# Side-chain recognition between a nanobody and Thiohalocapsa NusG

The starting design was a nanobody (VHH) modelled against the transcription termination/antitermination protein NusG from Thiohalocapsa, possibly a single domain of it. All structures and outcomes here reflect a prediction model's view of the interface, and none was measured in a laboratory.

Target sequence: MSERLRWHVVRTKPRQETIALTNLQRQGYETFLPQYRTTIGKRRKPATVPLFPGYIFVGIQPAQQAYDPIRSTFGTLGLVRFGDRIPALPQHIIDTLRERERRILHPQATHFAPGDTVLIVDGPFAGLNGIFQVASGSERVRILLDLLGRTVTATVDKANIAPRP

Starting nanobody: QVQLVESGGGLVQAGGTLKLSCAASGSISIIESMAWYRQAPGKQRELVASITYDDSTLYADSVKGRFTISKDNAENTLYLRMNSLKPEDTAVYYCKALIRRRSDDYVYWGQGTQVTVSS

Folding the sequences together gives this model.
């Protein structure tokens, strides 16, 4: 028998997202932890980090699974609530995050022209659209972002942008 | 309709090898993830291994190095190769799939296949 999955947001302690994800999976919940590639630390080591630090998504079959065990799962702080309600995440949000993550994993080689809209697939602005300005050497590009009503110029690795579909 | 059908279970002596298969059929657009779970008598069902659309895998600590999960996307088939089997691996093994259908995600379970490991 099949059941439509309902998606919810779970709070975790920072840097315990993978632990929480693993423990929820072991209990039979579906999970999703969107991630991006970046560099961290003074030595700028490559790393894969959560897109939303301190949060993971959990898929629940409400006719077959209880919500209560999630709160006591090692690594979790609990389900995100509005008062006494546990809101379901709209499916299109999960779809959008999956599409973005898949584009990161399968970047296409393309020619970018000034003014082209690009999707940033890694770094602090991963998931945002930007406007391609110019190549800055063989590995870097300069883009414009609209961040909270401000236009900022960012230089990012060429491998960290993709064409916007 | 989507169906998951497991095969490959049976009786095997300790130290032996088995290969489980799970074939998915029906109206499938995208399989987002697949997994093997197992349940021994008197115990709770536990995750054995999982694999995502992008081939990321997760294994239970008790099976790491002995079991290998894999899939064949062309055949919509999930596999579990189980080496160095122990009596503790005796359980019913279940296939699970998270499948994208139309506008929603759905979870499907197989019927299970019995694996028995004798001393």
């Amino acid at each position: 028998m099949s059941e439509r999955l309902r998606w919810h947001v779970v709070r975790t302690k920072p840097r315990q997202e993978t632990i929480a994800l693993t423990n929820l999976q072991r209990q039979g919940y579906e999970t999703f932890l969107p991630q991006y590639r970046t560099t961290i630390g003074k030595r700028r080591k490559p790393a894969t980090v959560p897109l939303f630090p301190g949060y993971i998504f959990v898929g629940i079959q409400p006719a077959q699974q209880a919500y209560d065990p999630i709160r006591s799962t090692f690594g979790t702080l609990g389900l995100v609530r509005f008062g006494d309600r546990i809101p379901a995440l709209p499916q299109h949000i999960i779809d959008t995050l999956r599409e973005r993550e898949r584009r990161i994993l399968h970047p296409q080689a393309t020619h970018f022209a000034p003014g082209d809209t690009v999707l940033i697939v890694d770094g602090p602005f991963a998931g945002l659209n930007g406007i391609f300005q110019v190549a800055s050497g063989s590995e870097r590009v300069r883009i414009l972002l609209d961040l909270l009503g401000r236009t900022v110029t960012a230089t990012v690795d060429k491998a960290n942008i993709a064409p916007r579909p | 309709q989507v169906q998951l059908v497991e095969s490959g279970g049976g009786l095997v002596q300790a130290g032996g090898t088995l290969k489980l298969s799970c074939a998915a059929s029906g109206s499938i657009s995208i399989i987002e993830s697949m997994a093997w779970y197992r349940q021994a008598p008197g115990k709770q069902r536990e995750l054995v291994a999982s694999i995502t659309y992008d081939d990321s895998t997760l294994y239970a600590d008790s099976v790491k190095g002995r079991f290998t999960i894999s899939k064949d996307n062309a055949e919509n088939t999930l596999y579990l190769r189980m080496n160095s089997l122990k009596p503790e691996d005796t359980a019913v093994y279940y296939c699970k799939a998270l499948i994208r259908r139309r506008s929603d995600d759905y979870v499907y379970w197989g019927q299970g296949t019995q694996v028995t490991v004798s001393s």

Residues are numbered sequentially along each chain, without an antibody numbering scheme. The binder's CDR3 loop lay along the target's N-terminal segment, pairing backbones with Glu3 and Leu5, and reached a helix bearing Gln91, Asp95 and Arg98. CDR1 met the target's Glu30, Arg98 and Arg102, while CDR2 and the framework covered Thr22, Gln25, Arg26 and Gly28.

Each variant was compared with its parent sequence, the best design up to that point. Substituted positions always belong to the binder, and the residues they contacted belong to the target.

## 1. p.Ser50Glu

Ser50 in CDR2 only grazed Gln25. Changing it to glutamate yielded a much looser predicted binder. Glu50 hydrogen-bonded to Gln25 but sat near Glu30, which lost its hydrogen bond from the binder's Ser33. Repulsion between the carboxylates probably outweighed the new bond.

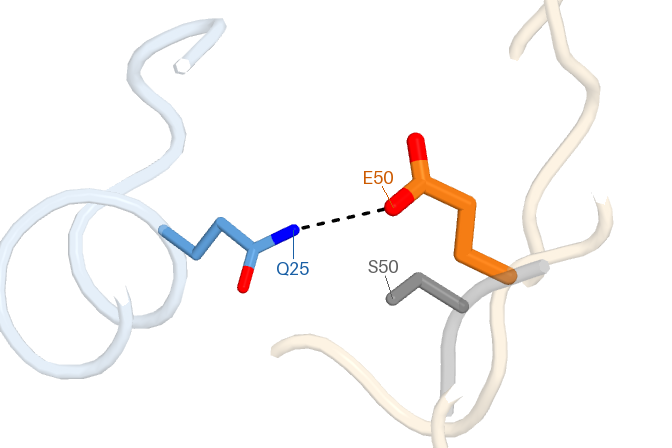
The p.Ser50Glu substitution beside Gln25, with the old side chain gray, the new one orange and target residues blue. Here and below, any dashes link polar atoms that lie close in one sampled model; only those that persist from model to model count as bonds in the text.

## 2. p.Lys96Leu/p.Tyr108Ser

In CDR3, Lys96 formed a salt bridge with Glu30 and a hydrogen bond to the Gly28 backbone, while Tyr108 rested on Ser2. Predicted affinity fell sharply relative to the parent sequence. The model could not place this variant reliably. Leucine can make neither of lysine's polar interactions, a plausible cause, although the lost aromatic ring may also have mattered.

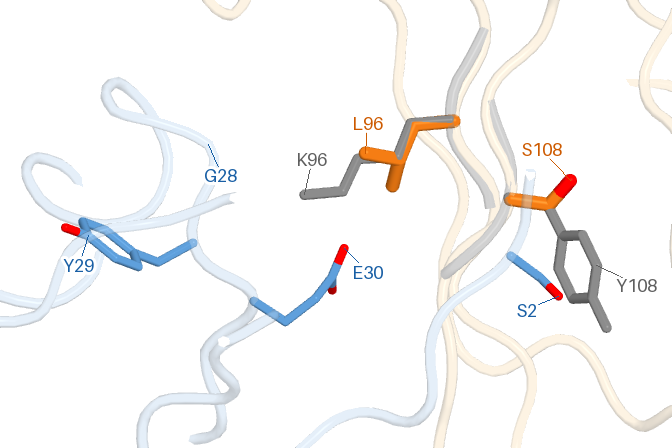
The p.Lys96Leu/p.Tyr108Ser variant, laid onto the parent pose near Ser2, Gly28 and Glu30.

## 3. p.Ser50Gln/p.Asp54Trp/p.Asp105Thr

Ser50 and Asp54 in CDR2 brushed Gln25 and Leu105, respectively. Asp105 in CDR3 paired backbones with Leu5, hydrogen-bonded to Trp7 and Gln91, and formed a salt bridge with Arg98. The variant was predicted to bind less avidly than its parent.

Gln50 skimmed Glu30 and Trp54 lay against Arg102 and His111, but Thr105 kept only the Leu5 contacts. The pose shifted, and the binder's Glu32 lost its salt bridges. Dismantling the aspartate's polar network may have contributed.

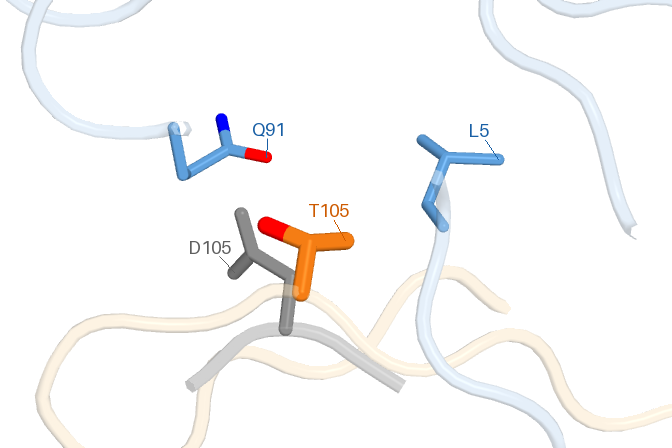
The p.Asp105Thr substitution near Leu5 and Gln91, with the parent laid onto the new pose.

## 4. p.Tyr106Trp/p.Val107Tyr

Tyr106 lay against Glu3 and Arg4, and Val107 paired backbones with Glu3 while touching Gln61. Enlarging both gave a far weaker predicted binder, with no dependable pose. The added bulk may have kept CDR3 from lying along the target's N-terminal strand.

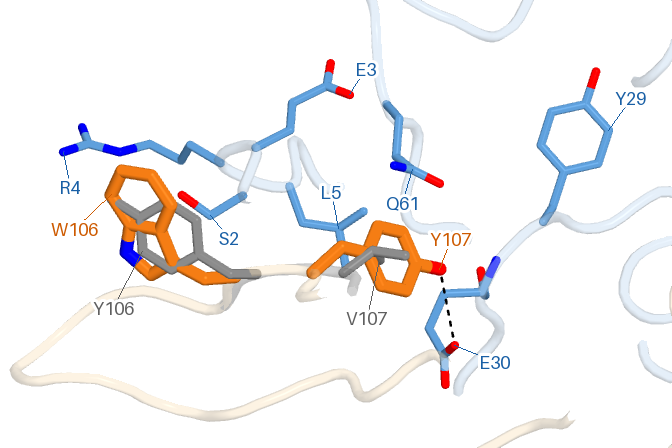
The p.Tyr106Trp/p.Val107Tyr substitutions near Glu3, Arg4, Leu5 and Gln61.

## 5. p.Tyr53Ser/p.Asp105Tyr/p.Tyr108Phe

Tyr53 in CDR2 leaned on Arg102, Asp105 linked Trp7, Gln91 and Arg98, and Tyr108 touched Ser2. Computed affinity was diminished versus the parent sequence.

Ser53 scarcely reached Arg102, whereas Phe108 retained Ser2. Tyr105 spread across Leu5, Trp7, Ile94, Asp95 and Arg98 and hydrogen-bonded to Asp95. However, Arg98 lost its salt bridges to binder positions 32 and 105, and the extra packing apparently did not offset the combined losses.

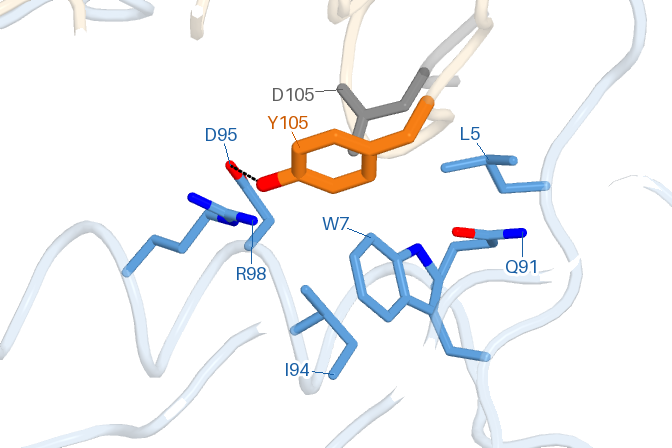
The p.Asp105Tyr substitution among Trp7, Ile94, Asp95 and Arg98, with the parent laid onto the new pose.

## 6. p.Leu58Val/p.Lys96Arg/p.Leu98Ile

Leu58 in CDR2 covered Thr22 and Gln25, Lys96 engaged Gly28 and Glu30, and Leu98 in CDR3 sat against Leu5 and Glu30. This variant was expected to bind much less avidly than its parent.

Val58 no longer reached Thr22. Arg96 kept the salt bridge but lost the Gly28 hydrogen bond and its packing against Glu30, while Ile98 kept leucine's partners. The changes were chemically conservative, suggesting that shape mattered as well as charge.

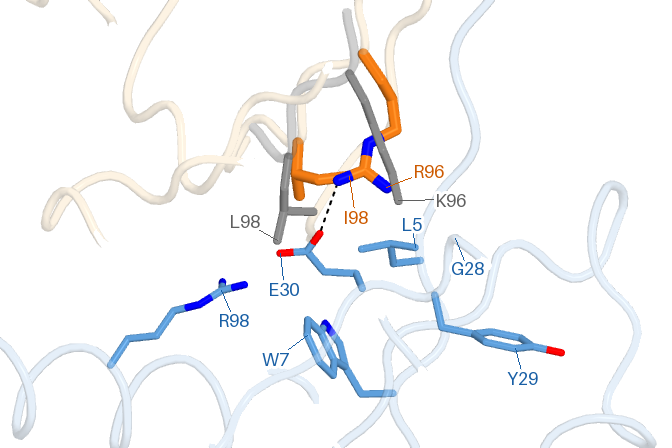
The p.Lys96Arg/p.Leu98Ile substitutions near Leu5, Gly28 and Glu30.

## 7. p.Ile30Leu/p.Leu58Gly/p.Leu98Phe

Ile30 in CDR1 made glancing contact with Arg102, Leu58 covered Thr22 and Gln25, and Leu98 met Leu5 and Glu30. Together, the substitutions yielded a looser predicted binder.

The pose moved, leaving Leu30 brushing Gly115, Ile131 and Leu144 and breaking the salt bridges of the binder's Glu32. Phe98 kept the same neighbours, but Gly58 made no lasting contact. Lost packing and the displacement were both plausible causes.

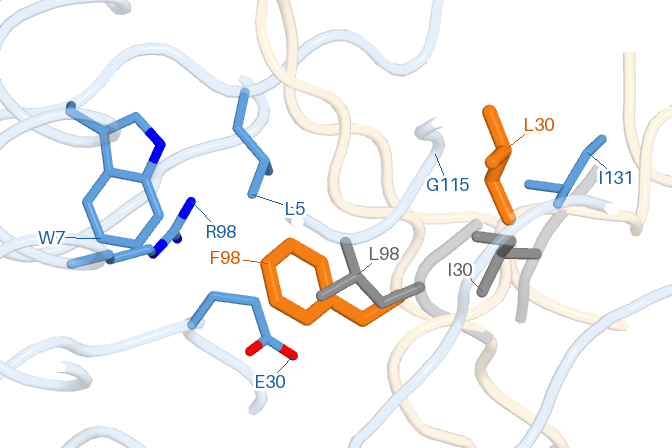
The p.Ile30Leu/p.Leu98Phe substitutions with Leu5, Glu30, Gly115 and Ile131, the parent laid onto the new pose.

## 8. p.Ser103Thr/p.Asp104Lys/p.Tyr106Gly

In CDR3, Ser103 grazed Gln91, Asp104 formed a salt bridge with Arg4, and Tyr106 lay over Glu3 and Arg4. Predicted affinity dropped steeply, and no trustworthy pose emerged. Arg4 would have faced a like charge while losing its aromatic neighbour, and either change could have been damaging.

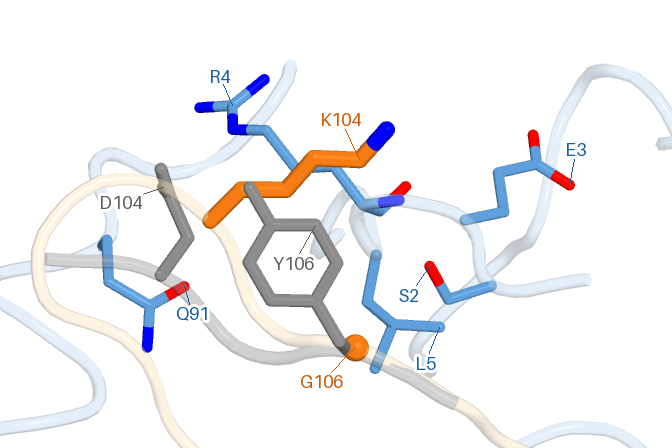
The p.Asp104Lys/p.Tyr106Gly substitutions, laid onto the parent pose near Glu3 and Arg4.

## 9. p.Ser33Arg/p.Arg100Lys

Ser33 in CDR1 hydrogen-bonded to Glu30. Arg100 in CDR3 formed a salt bridge with Asp95 but lay close to the like-charged Arg98. The variant was predicted to bind more avidly and became the parent sequence.

Arg33 formed a salt bridge with Glu30 and hydrogen-bonded to Gln25. Lys100 held Asp95 without the close approach to Arg98. Better charge matching at either site could explain the gain.

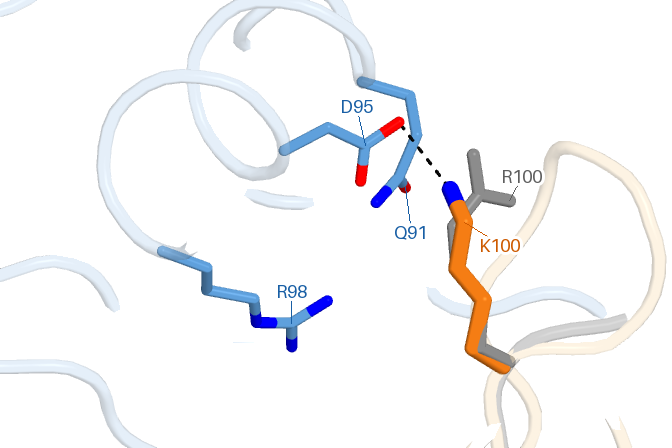
The p.Arg100Lys substitution near Gln91, Asp95 and Arg98.

## 10. p.Lys100Arg/p.Ser103Pro/p.Tyr106Asn

Lys100 paired with Asp95, Ser103 skimmed Gln91 and Asp95, and Tyr106 covered Ser2, Glu3 and Arg4. Replacing them produced a weaker predicted binder.

Arg100 traded Asp95 for Glu99 and came close to Arg98 and Arg102. Pro103 remained peripheral, and Asn106 hardly met the N-terminal segment. Charge repulsion and reduced packing probably both played a part.

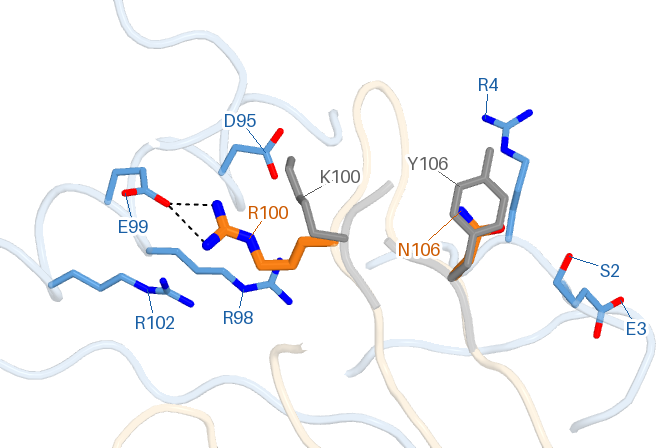
The p.Lys100Arg/p.Tyr106Asn substitutions near Arg4, Arg98, Glu99 and Arg102, with the parent laid onto the new pose.

## 11. p.Tyr53Asp/p.Val107Thr

Tyr53 rested against Arg102, and Val107 against Leu5 and Gln61. Modelled affinity declined from that of the parent sequence. Asp53 found no stable partner despite the available arginine, and Thr107 kept only Leu5. The binder's Arg33 and Ser50 also released Gln25. The polar replacements seemed to give up packing without gaining bonds in return.

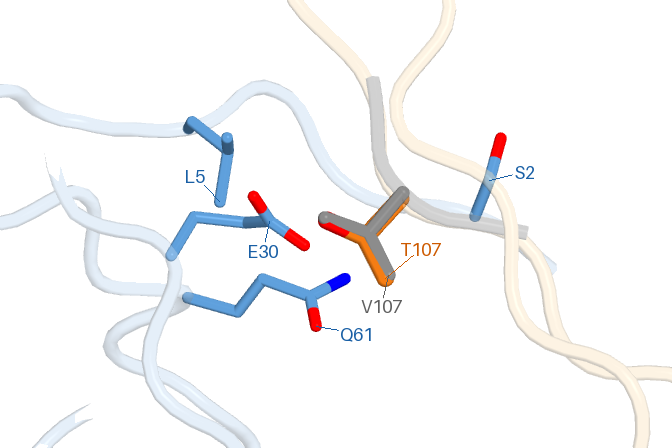
The p.Val107Thr substitution near Ser2, Leu5, Glu30 and Gln61.

## 12. p.Lys100Tyr

Lys100 formed a salt bridge with Asp95. The tyrosine variant was expected to bind more avidly and was carried forward.

Tyr100 both hydrogen-bonded to Asp95 and packed against it, while the binder's Arg33 exchanged its Gln25 hydrogen bond for one to the Thr31 backbone. A long, neutral donor probably suited this helix because it could reach the acid without bringing positive charge near Arg98.

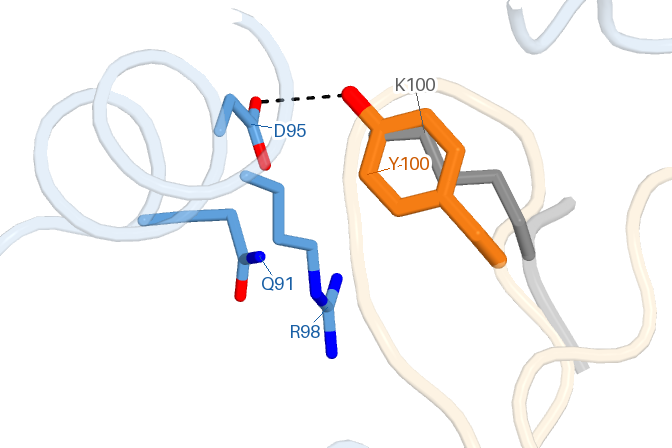
The p.Lys100Tyr substitution near Asp95 and Arg98, with the parent laid onto the new pose.

## 13. p.Tyr100Lys/p.Asp105Tyr/p.Val107Ile

Tyr100 engaged Asp95, Asp105 bonded to Trp7, Gln91 and Arg98, and Val107 paired backbones with Glu3. Substituting all three yielded a far looser predicted binder.

Lys100 regained its salt bridge, and Tyr105 again packed broadly at the expense of aspartate's side-chain bonds. Ile107 hydrogen-bonded to Ser2 in place of Glu3, and the binder's Trp109 lost its backbone pairing with Met1. Disturbed strand pairing may have compounded the other losses.

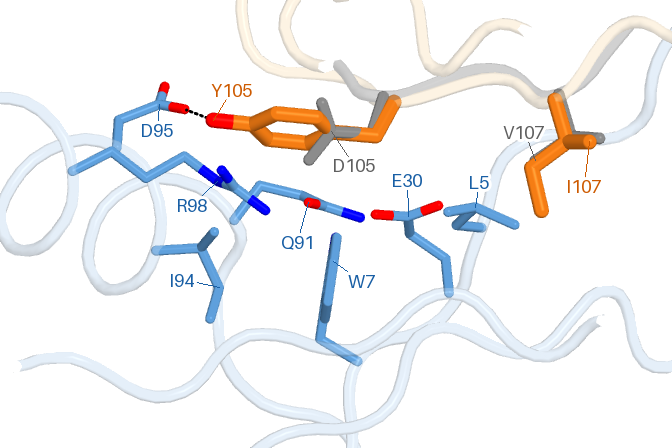
The p.Asp105Tyr/p.Val107Ile substitutions near Leu5, Trp7, Glu30, Asp95 and Arg98.

## 14. p.Glu32Tyr/p.Asp54Tyr/p.Tyr108His

Glu32 in CDR1 formed salt bridges with Arg98 and Arg102, Asp54 now hydrogen-bonded to His106, and Tyr108 touched Ser2. Predicted affinity improved, and this variant became the parent sequence.

Tyr32 lay against Arg98, His108 retained Ser2, and Tyr54 covered Arg102, His106 and Ala109, while the binder's Tyr53 left Arg102. Aromatic rings pack well against arginine and may have compensated for the lost salt bridges, though no substitution could be credited alone.

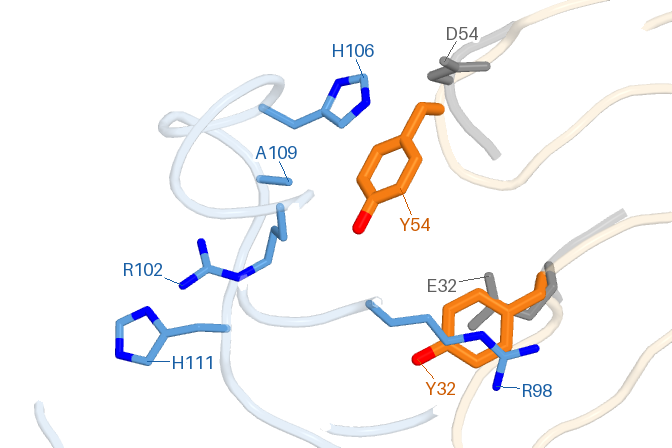
The p.Glu32Tyr/p.Asp54Tyr substitutions near Arg98, Arg102, His106 and Ala109.

## 15. p.Tyr54Met

Tyr54 spanned Arg102, His106 and Ala109. The methionine variant was predicted to bind less avidly than its parent. Met54 reached only Arg102, and the binder's Arg33 lost its bond to Thr31. Tyrosine's flat ring seemed to cover this patch better than a flexible chain did.

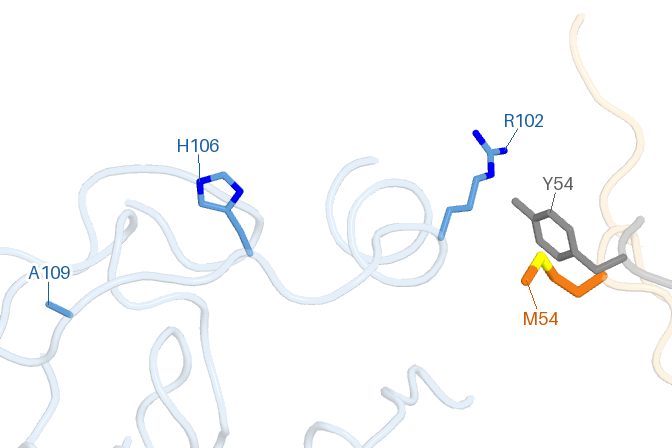
The p.Tyr54Met substitution beside Arg102, His106 and Ala109.

## 16. p.Arg33Gln/p.Tyr100Thr/p.Tyr106Trp

Arg33 bonded to Glu30 and the Thr31 backbone, Tyr100 to Asp95, and Tyr106 lay on Glu3 and Arg4. The substitutions gave a much weaker predicted binder.

Gln33 merely brushed Gln25 and Glu30, and Thr100 lost Asp95, only grazing Arg98. Trp106 kept tyrosine's partners and added Ser2, so the missing polar bonds were the likelier explanation.

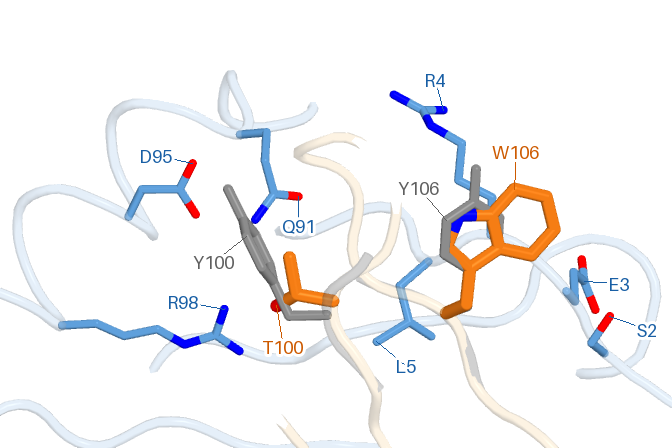
The p.Tyr100Thr/p.Tyr106Trp substitutions near Ser2, Glu3, Arg4, Asp95 and Arg98.

## 17. p.Leu98Lys/p.Asp105Leu

Leu98 sat against Leu5 and Glu30, while Asp105 tied together Leu5, Trp7, Gln91 and Arg98. Computed affinity was greatly diminished, and the model settled on no reliable arrangement. Placing a charge beside Leu5 and a hydrocarbon among polar partners probably mismatched one or both sites.

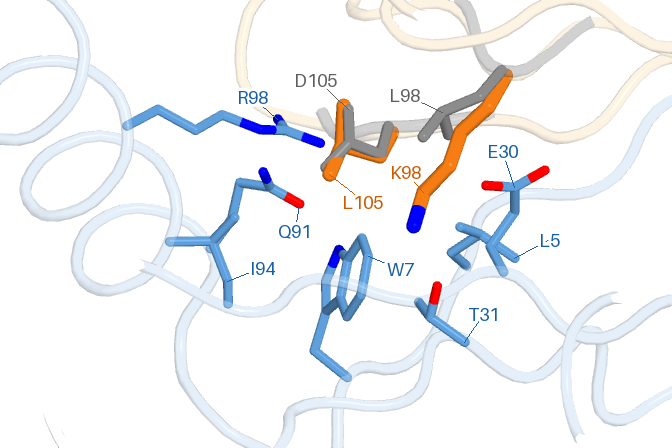
The p.Leu98Lys/p.Asp105Leu variant, laid onto the parent pose near Leu5, Trp7, Glu30, Gln91 and Arg98.

## 18. p.Arg33Ser/p.Tyr100Arg

Arg33 held Glu30 and Thr31, and Tyr100 held Asp95. With the starting residues restored, the variant was expected to bind less avidly than its parent. Ser33 offered only a hydrogen bond to Glu30, and Arg100 bridged to Asp95 but again approached Arg98. This was consistent with the charge matching inferred earlier.

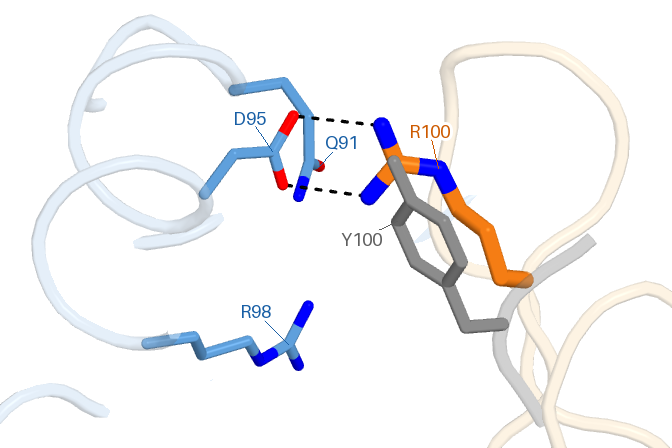
The p.Tyr100Arg substitution near Gln91, Asp95 and Arg98.

## What the predictions favored

Variant 14 was the best design overall, with a confidently modelled interface and far stronger predicted binding than the start. It carried p.Glu32Tyr/p.Ser33Arg/p.Asp54Tyr/p.Arg100Tyr/p.Tyr108His.

Final nanobody: QVQLVESGGGLVQAGGTLKLSCAASGSISIIYRMAWYRQAPGKQRELVASITYYDSTLYADSVKGRFTISKDNAENTLYLRMNSLKPEDTAVYYCKALIYRRSDDYVHWGQGTQVTVSS

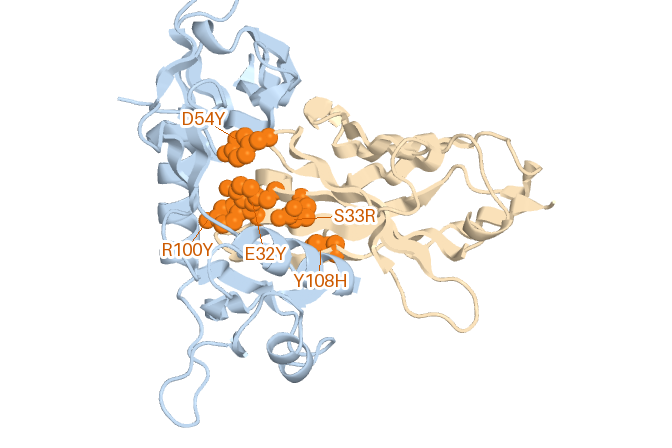
The whole final complex, with the target pale blue, the binder pale orange and side chains differing from the start as orange spheres.

The predictions favored a CDR3 that paired with the target's N-terminal backbone, with binder Asp104 and Tyr106 on Arg4, a compact Val107, and Leu98 against Leu5. The binder's Asp105 linked Trp7, Gln91 and Arg98, and every variant replacing it fared worse, although each carried other changes.

Around the target's Glu30, the preferred side chains were positive, as in binder Lys96 and Arg33, with Leu58 packing nearby on Thr22. Along the helix from Asp95 to Arg102 and the loop beyond, the predictions favored tyrosines at binder positions 32, 54 and 100. Single substitutions supported tyrosine over methionine at 54 and over lysine at 100.

The clearest feature to avoid was an acid at binder position 50, near the target's Glu30. Grouped substitutions also argued against positive charge facing the target's Arg4 or Arg98, enlarging binder positions 106 and 107 together, and shortening the side chains at binder positions 33, 58, 100 and 106.